The starting design is a 65-residue minibinder, with an opening strand, a loop and two helices, set against the UPF0102 protein ENN72_02145 from Bacillota bacterium.

Target sequence: MSSNREIGAHAENKAAEYLKQKGYHILEQNFRTPLGEIDIIAKNKRDIVFCEVKYRKGVKAPSLEMINKDKQKKIIKAAYAYIKKNEHKWKKPYDFRFDALGLSDREVIHIEGAFYEC

Starting binder sequence: MAITRDPGGRFSFRDYDAISRLIDAIYSVIDSKEEKNEGLTDEDIEYIEKKEEELDEVLEELSKQ

This is the structural model for those sequences.
């Protein structure tokens, strides 16, 4: 059977393909820092989007549970690190958004702005 | 579905220098020790934990606005 890492990689690849079909450009997958990690970082014309991917094995329809506060803080910390590392490369300002993607065997649910709304 | 604020009136990540400085402080310790192939001391860990607590407090306060 696949390890948890292999299962996660499958889900992340499916999520990345979904985002590409929706017009996003994938910037990073599995962006890791000492303070947290982000499954997918993508952009469209206005936004850089930090995505958490959740996969539910054996469910017909995906469900998207609330990302707990500790996980949200880790994702936010990693997002600040990504921005600091890369902002010098950007020729224009971007808005930032935190999304969640819930995947099942058949479906994707995409919640734009799932947390950290200022 | 959550709705982000209008870009003109919303929180900007760059406007929070304190968050950036706290993250930089933590990474500075971790990266320095990794570059030297050294482990974190108890004092390093305590420093990082305190900075992370400060960061969590700032982030929590922002989520209430």
């Amino acid at each position: 059977m696949s390890s948890n890492r292999e299962i996660g990689a499958h889900a992340e690849n499916k999520a990345a393909e979904y985002l590409k079909q929706k017009g996003y450009h994938i910037l990073e997958q599995n962006f890791r820092t000492p303070l947290g990690e982000i499954d997918i970082i993508a952009k469209n014309k206005r936004d850089i989007v930090f995505c958490e991917v959740k996969y539910r094995k054996g469910v017909k329809a995906p469900s998207l549970e609330m990302i707990n506060k500790d996980k949200q803080k880790k994702i936010i910390k990693a997002a600040y690190a990504y921005i600091k590392k890369n902002e010098h490369k950007w020729k224009k300002p971007y808005d930032f958004r935190f999304d969640a993607l819930g995947l099942s065997d058949r479906e994707v649910i995409h919640i734009e702005g799932a947390f950290y709304e200022c | 579905m959550a709705i982000t604020r209008d870009p003109g009136g919303r929180f900007s990540f760059r406007d929070y220098d304190a968050i950036s400085r706290l993250i930089d402080a933590i990474y500075s310790v971790i990266d320095s020790k990794e570059e030297k192939n050294e482990g974190l001391t108890d004092e390093d860990i305590e420093y990082i934990e305190k900075k992370e607590e400060e960061l969590d407090e700032v982030l929590e306060e922002l989520s209430k606005q």

The binder's first helix lies across target Pro34, Leu35, Tyr80 and Lys84, while its second forms salt bridges with target Lys73 and Lys77. In the loop, binder Phe13 sits among target Tyr80, Ile83, Phe96, Phe98 and Tyr116, and Phe11 rests on the target's tail.

Every structure and binding outcome here is computed, and none is measured. Each step changes the parent, meaning the best binder so far.

## Step 1: the first residue

Is the M1Q variant predicted to be a stronger binder? No, it should bind about as well. Binder Met1 lies against target Ile111 and Glu112, whereas the more polar glutamine only grazes Glu112. The binder shifts, and its Leu62 meets target Tyr116. The methionine contacts seem dispensable.

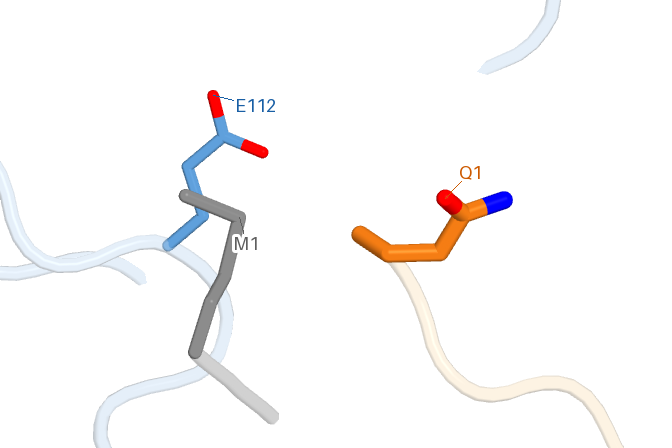
M1Q near target Glu112, with the old binder overlaid on the new pose, the old side chain gray, the new one orange and target residues blue. Each close-up shows one of several predicted models, with close polar atoms joined by dashes; the discussion ignores those that don't recur across predictions.

## Step 2: strand, loop and first helix

If I3N/F13L/I26F were made, would you expect a stronger or weaker binder? Neither; it is predicted to be comparable. In the parent, Ile3 has no lasting contact, Phe13 occupies the target's aromatic patch and Ile26 touches target Leu35. The variant's placement is too uncertain to show whether the new side chains fit.

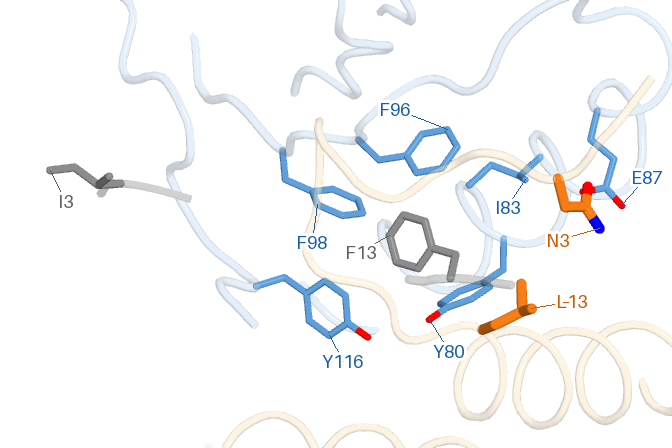
F13L and I3N overlaid on the earlier pose, with target residues including Tyr80, Phe96 and Phe98.

## Step 3: position 52

Does the E52H variant hold the target more tightly in the model? Seemingly not; its grip stays similar. Binder Glu52 touches target Leu35 and pairs with Lys77. Histidine gives up the negative charge, but with no reliable pose this is thin evidence that the salt bridge is expendable.

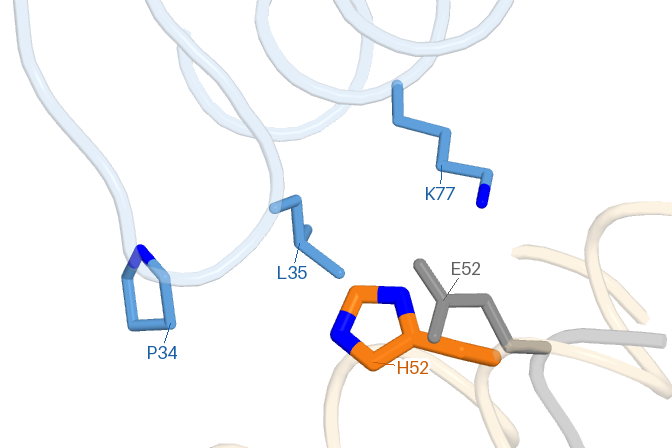
E52H with target Pro34, Leu35 and Lys77.

## Step 4: the strand and both helices

Is I3N/I30E/E52Y predicted to enhance affinity, reduce it or be neutral? It is expected to reduce it. The binder's Ile30, which covers target Pro34, becomes charged, and its Glu52 loses the charge that complements target Lys77. Either could hurt, but the changes come together and the variant cannot be placed with confidence.

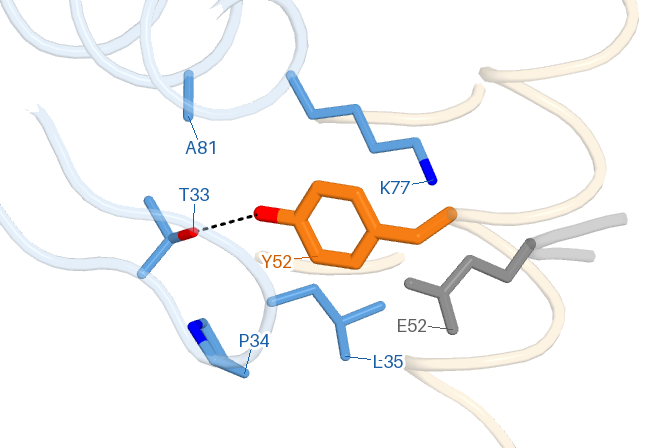
E52Y with target residues including Pro34, Leu35 and Lys77.

## Step 5: position 2

Does A2G leave predicted binding increased, decreased or unchanged? Essentially unchanged. Binder Ala2 only brushes target Glu112 and Glu117, and glycine keeps no stable contact as the pose moves. The methyl group apparently contributes little. The starting design remains the parent.

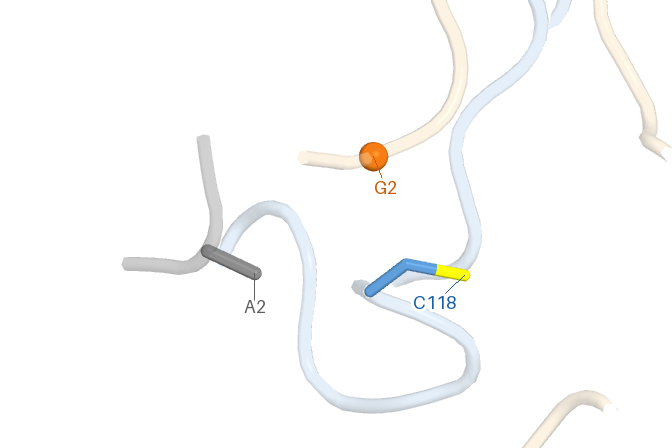
A2G near target Cys118, with the old binder overlaid on the new pose.

## Step 6: position 11

Is the F11L variant predicted to be a stronger binder? Yes, much stronger. Binder Phe11 rests on target Tyr116 and Cys118. In a shifted pose, leucine instead meets target Tyr80, Phe96, Phe98 and Glu117, and its backbone hydrogen-bonds to that of Phe96. The smaller, branched side chain probably enters this hydrophobic patch more easily than a rigid ring.

Binder Ser12 and Tyr16 also gain hydrogen bonds to target Tyr80 and Glu87, respectively, although binder Tyr27 lets go of target Thr33 and Leu35. F11L is carried forward.

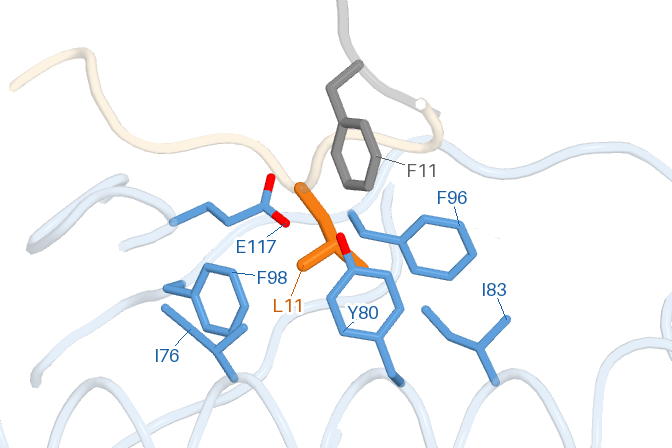
F11L among target Tyr80, Phe96 and Phe98, with the old binder overlaid on the new pose.

## Step 7: strand, first helix and tail

With I3V/Y27A/S63D, would you expect a stronger or weaker binder? Weaker, by prediction. Binder position 3 stays out of contact, while Ala27 loses the tyrosine's packing on target Pro34. Asp63 trades the serine's hold on target Cys118 for a salt bridge with Lys69. Binder Glu52 and Leu55 also leave target Leu35. Uncovering the Pro34 and Leu35 patch is a plausible cost, though no change is isolated.

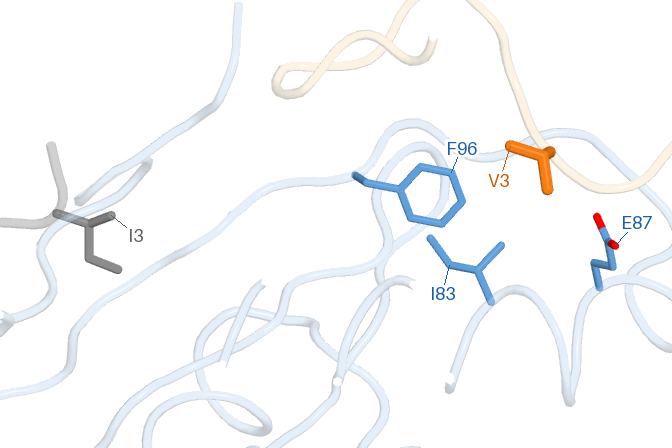
I3V with target Ile83, Glu87 and Phe96, the old binder overlaid on the new pose.

## Step 8: position 8

Does the G8L variant hold the target more tightly in the model? Seemingly not; its grip loosens greatly. Binder Gly8 skims target Gly113 and Tyr116, and leucine finds no lasting partner. The pose shifts, taking binder Leu55 off target Leu35. A bulky hydrophobic group may disturb the loop while burying nothing in return.

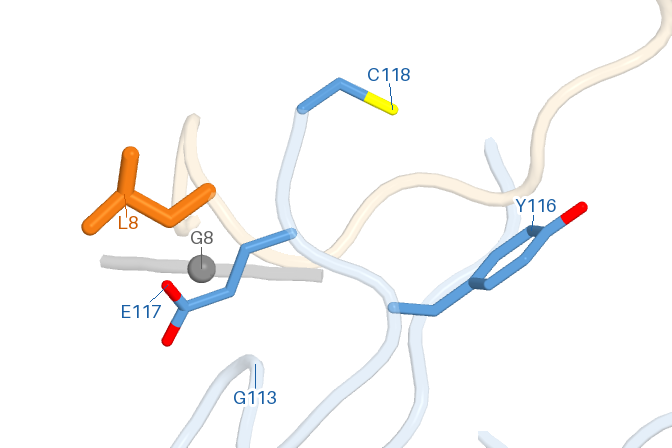
G8L with target Gly113, Tyr116, Glu117 and Cys118.

## Step 9: strand, loop and tail

Is T4E/P7H/S63E predicted to enhance affinity, reduce it or be neutral? It is expected to enhance it. Neither Glu4 nor His7 of the binder has a steady contact here, and their predecessors have little or none. Glu63 exchanges the serine's contacts with target Cys118 for a salt bridge to Lys69.

Binder Arg10 gains a backbone hydrogen bond with target Tyr116, and binder Leu11 reaches target Ala79. The charge pair and a better-seated loop may both help, but the credit cannot be divided. All three changes pass into the parent.

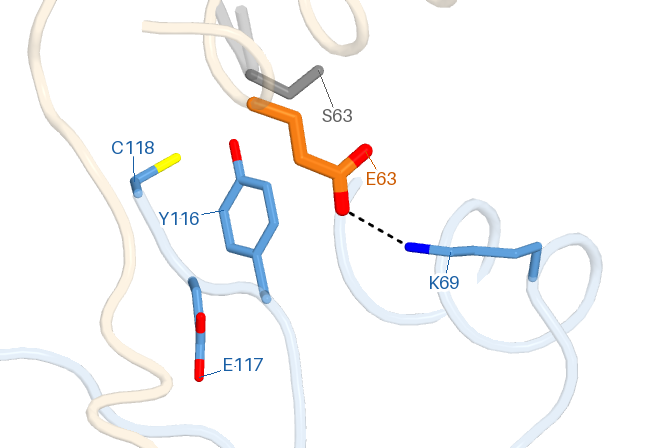
S63E with target Lys69, Tyr116, Glu117 and Cys118.

## Step 10: position 9

Does G9V leave predicted binding increased, decreased or unchanged? Sharply decreased. Binder Gly9 makes a backbone hydrogen bond with target Phe98, which valine replaces with packing on Phe96. As the pose shifts, binder Arg10 loses its bond to target Tyr116, and binder Leu11 leaves target Ala79 and Ile83. The loop probably needs glycine's small size or backbone freedom.

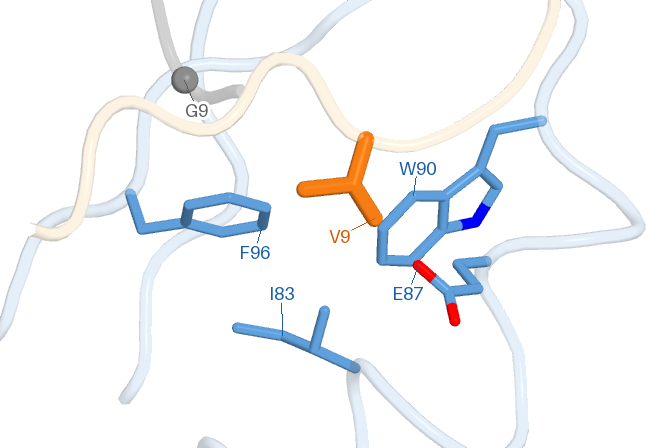
G9V with target residues including Ile83 and Phe96, the old binder overlaid on the new pose.

## Step 11: position 59

Is the L59I variant predicted to be a stronger binder? Yes, stronger. Binder Leu59 touches target Ile76, Lys77 and Tyr80, and isoleucine keeps all three and adds Tyr116. Its branch, closer to the backbone, may fit this surface better.

Farther away, binder Met1 and Ile3 gain backbone hydrogen bonds along the target, at Arg106 and Val108, while binder Gly9 loses its bond to target Phe98. The gain may therefore not be purely local. L59I is kept.

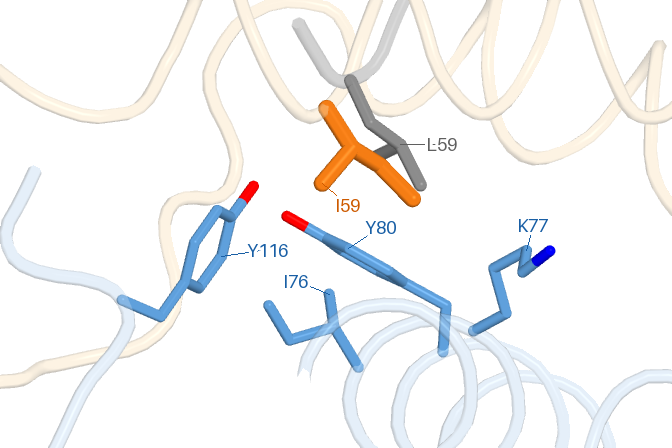
L59I with target Ile76, Lys77, Tyr80 and Tyr116.

## Step 12: position 2

With A2T, would you expect a stronger or weaker binder? Neither; the prediction is comparable to before. Binder Ala2 now lightly touches target Tyr18 and Val108, and the larger threonine settles against Tyr18. That small, peripheral contact seems to add little.

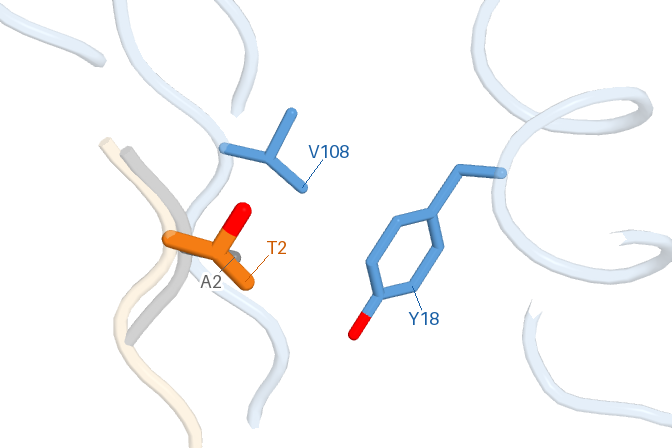
A2T with target Tyr18 and Val108.

## Step 13: the first residue

Does M1Q tighten the modelled grip of this parent? Seemingly not; it stays similar. Binder Met1 bonds through its backbone to target Arg106 and Val108, and glutamine keeps the Val108 bond. Since these contacts use the main chain, the side chain probably matters little.

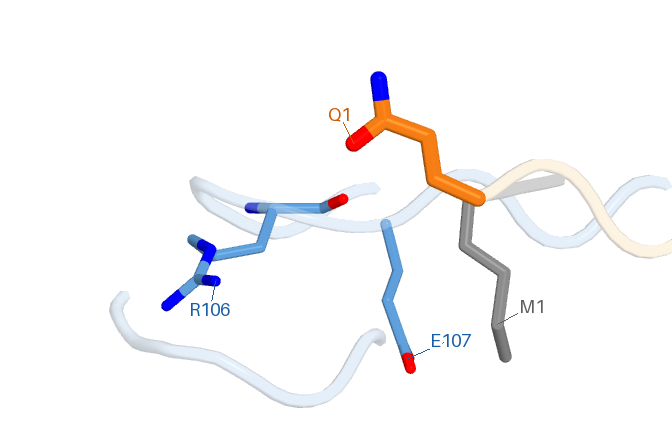
M1Q with target Arg106 and Glu107.

## Step 14: position 19

Is I19L predicted to enhance affinity, reduce it or be neutral? It is expected to reduce it greatly. Both side chains touch target Tyr80, so the direct contact does not explain this. Binder Leu11 and Phe13, however, both lose target Ile83. The different branching may unsettle the neighbouring loop, at a cost that new helix contacts with target Ala81 and Ile83 do not repay.

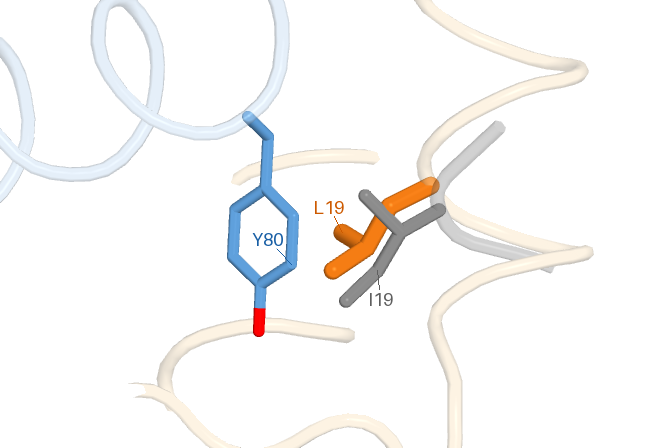
I19L with target Tyr80.

## Step 15: position 4

Does E4A leave predicted binding increased, decreased or unchanged? About unchanged. In this parent, binder Glu4 hydrogen-bonds to target Tyr18 and pairs with Lys22, but also lies near the like-charged Glu112. Alanine loses attraction and repulsion together, which may offset each other. The backbone bonds of binder Met1 and Ile3 vanish too, suggesting that the strand's tip is not essential.

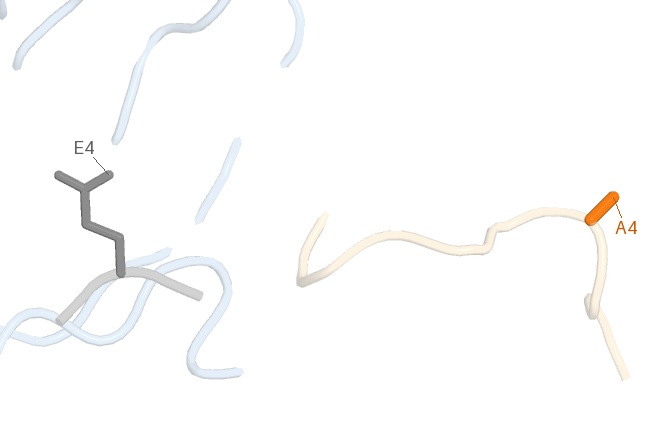
E4A with the old binder overlaid on the new pose and no target residue close enough to draw.

## Step 16: position 19

Is the I19A variant predicted to be a stronger binder? No, it should be far weaker. Alanine still touches target Tyr80, but the binder's loop loses ground: Arg10, Ser12 and Phe13 give up contacts with target Tyr116, Tyr80 and Ile83, respectively. Together with I19L, this suggests that isoleucine's particular shape supports the loop, and that merely being hydrophobic is insufficient.

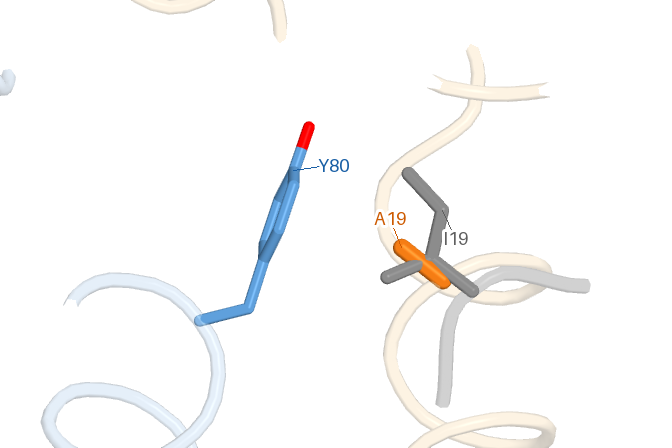
I19A with target Tyr80.

## Step 17: position 59

With I59F, would you expect a stronger or weaker binder? Much weaker, by prediction. Binder Ile59 nestles against target Ile76, Lys77, Tyr80 and Tyr116. A phenyl ring may be too large for a site that accepts leucine and isoleucine, though no dependable pose is available to show a clash.

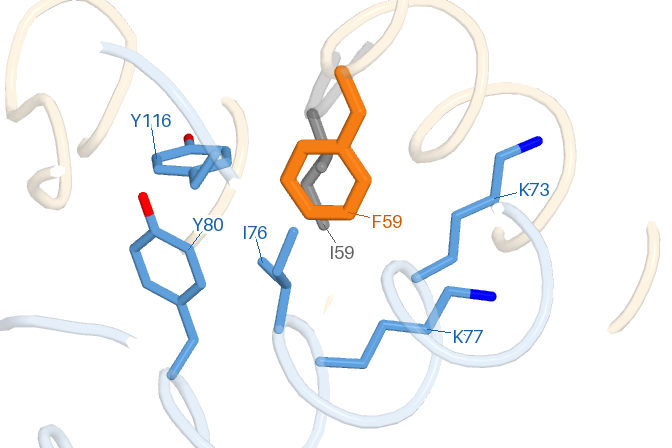
I59F with target Lys73, Ile76, Lys77, Tyr80 and Tyr116.

## Step 18: loop and tail

Does the G8D/F13M/E63A variant hold the target more tightly in the model? Seemingly not; its grip stays similar. Binder Asp8, like the glycine, only skims the target, and Met13 preserves the phenylalanine's packing on target Ile83 and Phe96. Ala63 loses the glutamate's links to target Lys69 and Tyr116 and touches Cys118 instead.

Binder Gly9 regains its bond to target Phe98 while the opening strand loses several, so gains may mask losses. At least in this combination, neither Gly8 nor the Lys69 salt bridge is required.

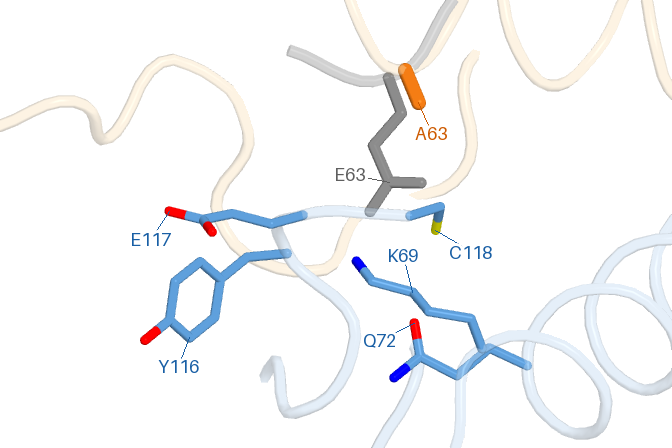
E63A with target residues including Lys69, Tyr116 and Cys118.

## Step 19: loop, second helix and tail

Is R10E/L55W/E63W predicted to enhance affinity, reduce it or be neutral? It is expected to reduce it greatly. Binder Arg10 bonds to the backbone of target Tyr116 and lies against the like-charged Arg97, so glutamate looks attractive on charge alone. But bulky tryptophans also replace binder Leu55, which touches target Lys77, and Glu63, which pairs with target Lys69. Crowding is possible, though the pose is unresolved and no single change can be blamed.

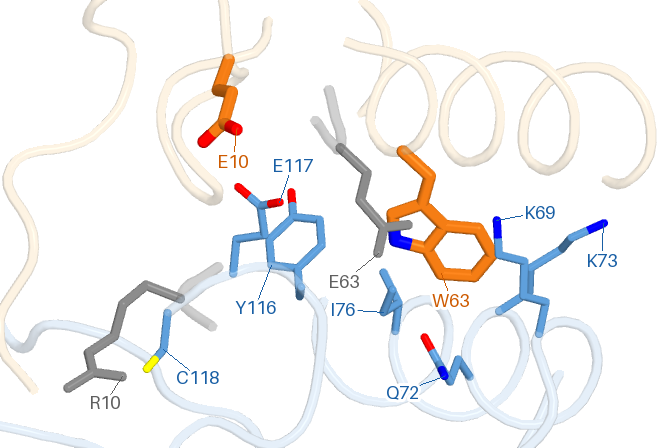
E63W and R10E with target residues including Lys69, Lys73 and Tyr116.

## What this target favors

The best design is the parent from step 11, which carries T4E/P7H/F11L/L59I/S63E. It has a confidently modelled interface and is predicted to bind far better than the start.

Final binder sequence: MAIERDHGGRLSFRDYDAISRLIDAIYSVIDSKEEKNEGLTDEDIEYIEKKEEELDEVIEELEKQ

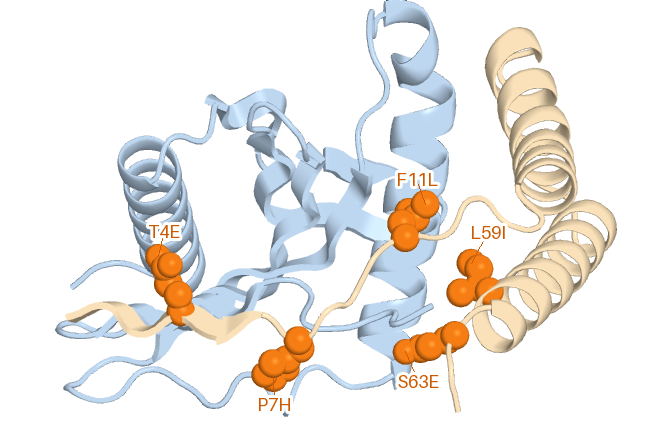
The final complex, with the target pale blue, the binder pale orange and side chains that differ from the start as orange spheres.

The predictions favor well-fitted aliphatic side chains around target Tyr80. Leucine at binder position 11 reaches target Tyr80, Ile83, Phe96, Phe98 and Tyr116, and isoleucine is preferred at positions 19 and 59. Phenylalanine does worse at both 11 and 59. Position 13 appears to accept phenylalanine or methionine against target Ile83 and Phe96.

Around this core, binder Ile23, Ile26, Tyr27 and Ile30 cover target Pro34 and Leu35. Acidic binder residues face the target's lysines: Asp24 with Lys84, Glu52 and Asp56 with Lys77, Glu60 with Lys73, and Glu63 with Lys69. These contacts suit the surface, although their individual worth is not established. The binder's opening strand and loop pair with the target backbone, and the side chains at positions 1, 2 and 4 tolerate the changes tried singly.

The predictions favor keeping glycine at binder position 9 and avoiding leucine at 8, leucine or alanine at 19, and phenylalanine at 59. More tentatively, they argue against stripping hydrophobic cover from target Pro34 or crowding the second helix and tail with tryptophans.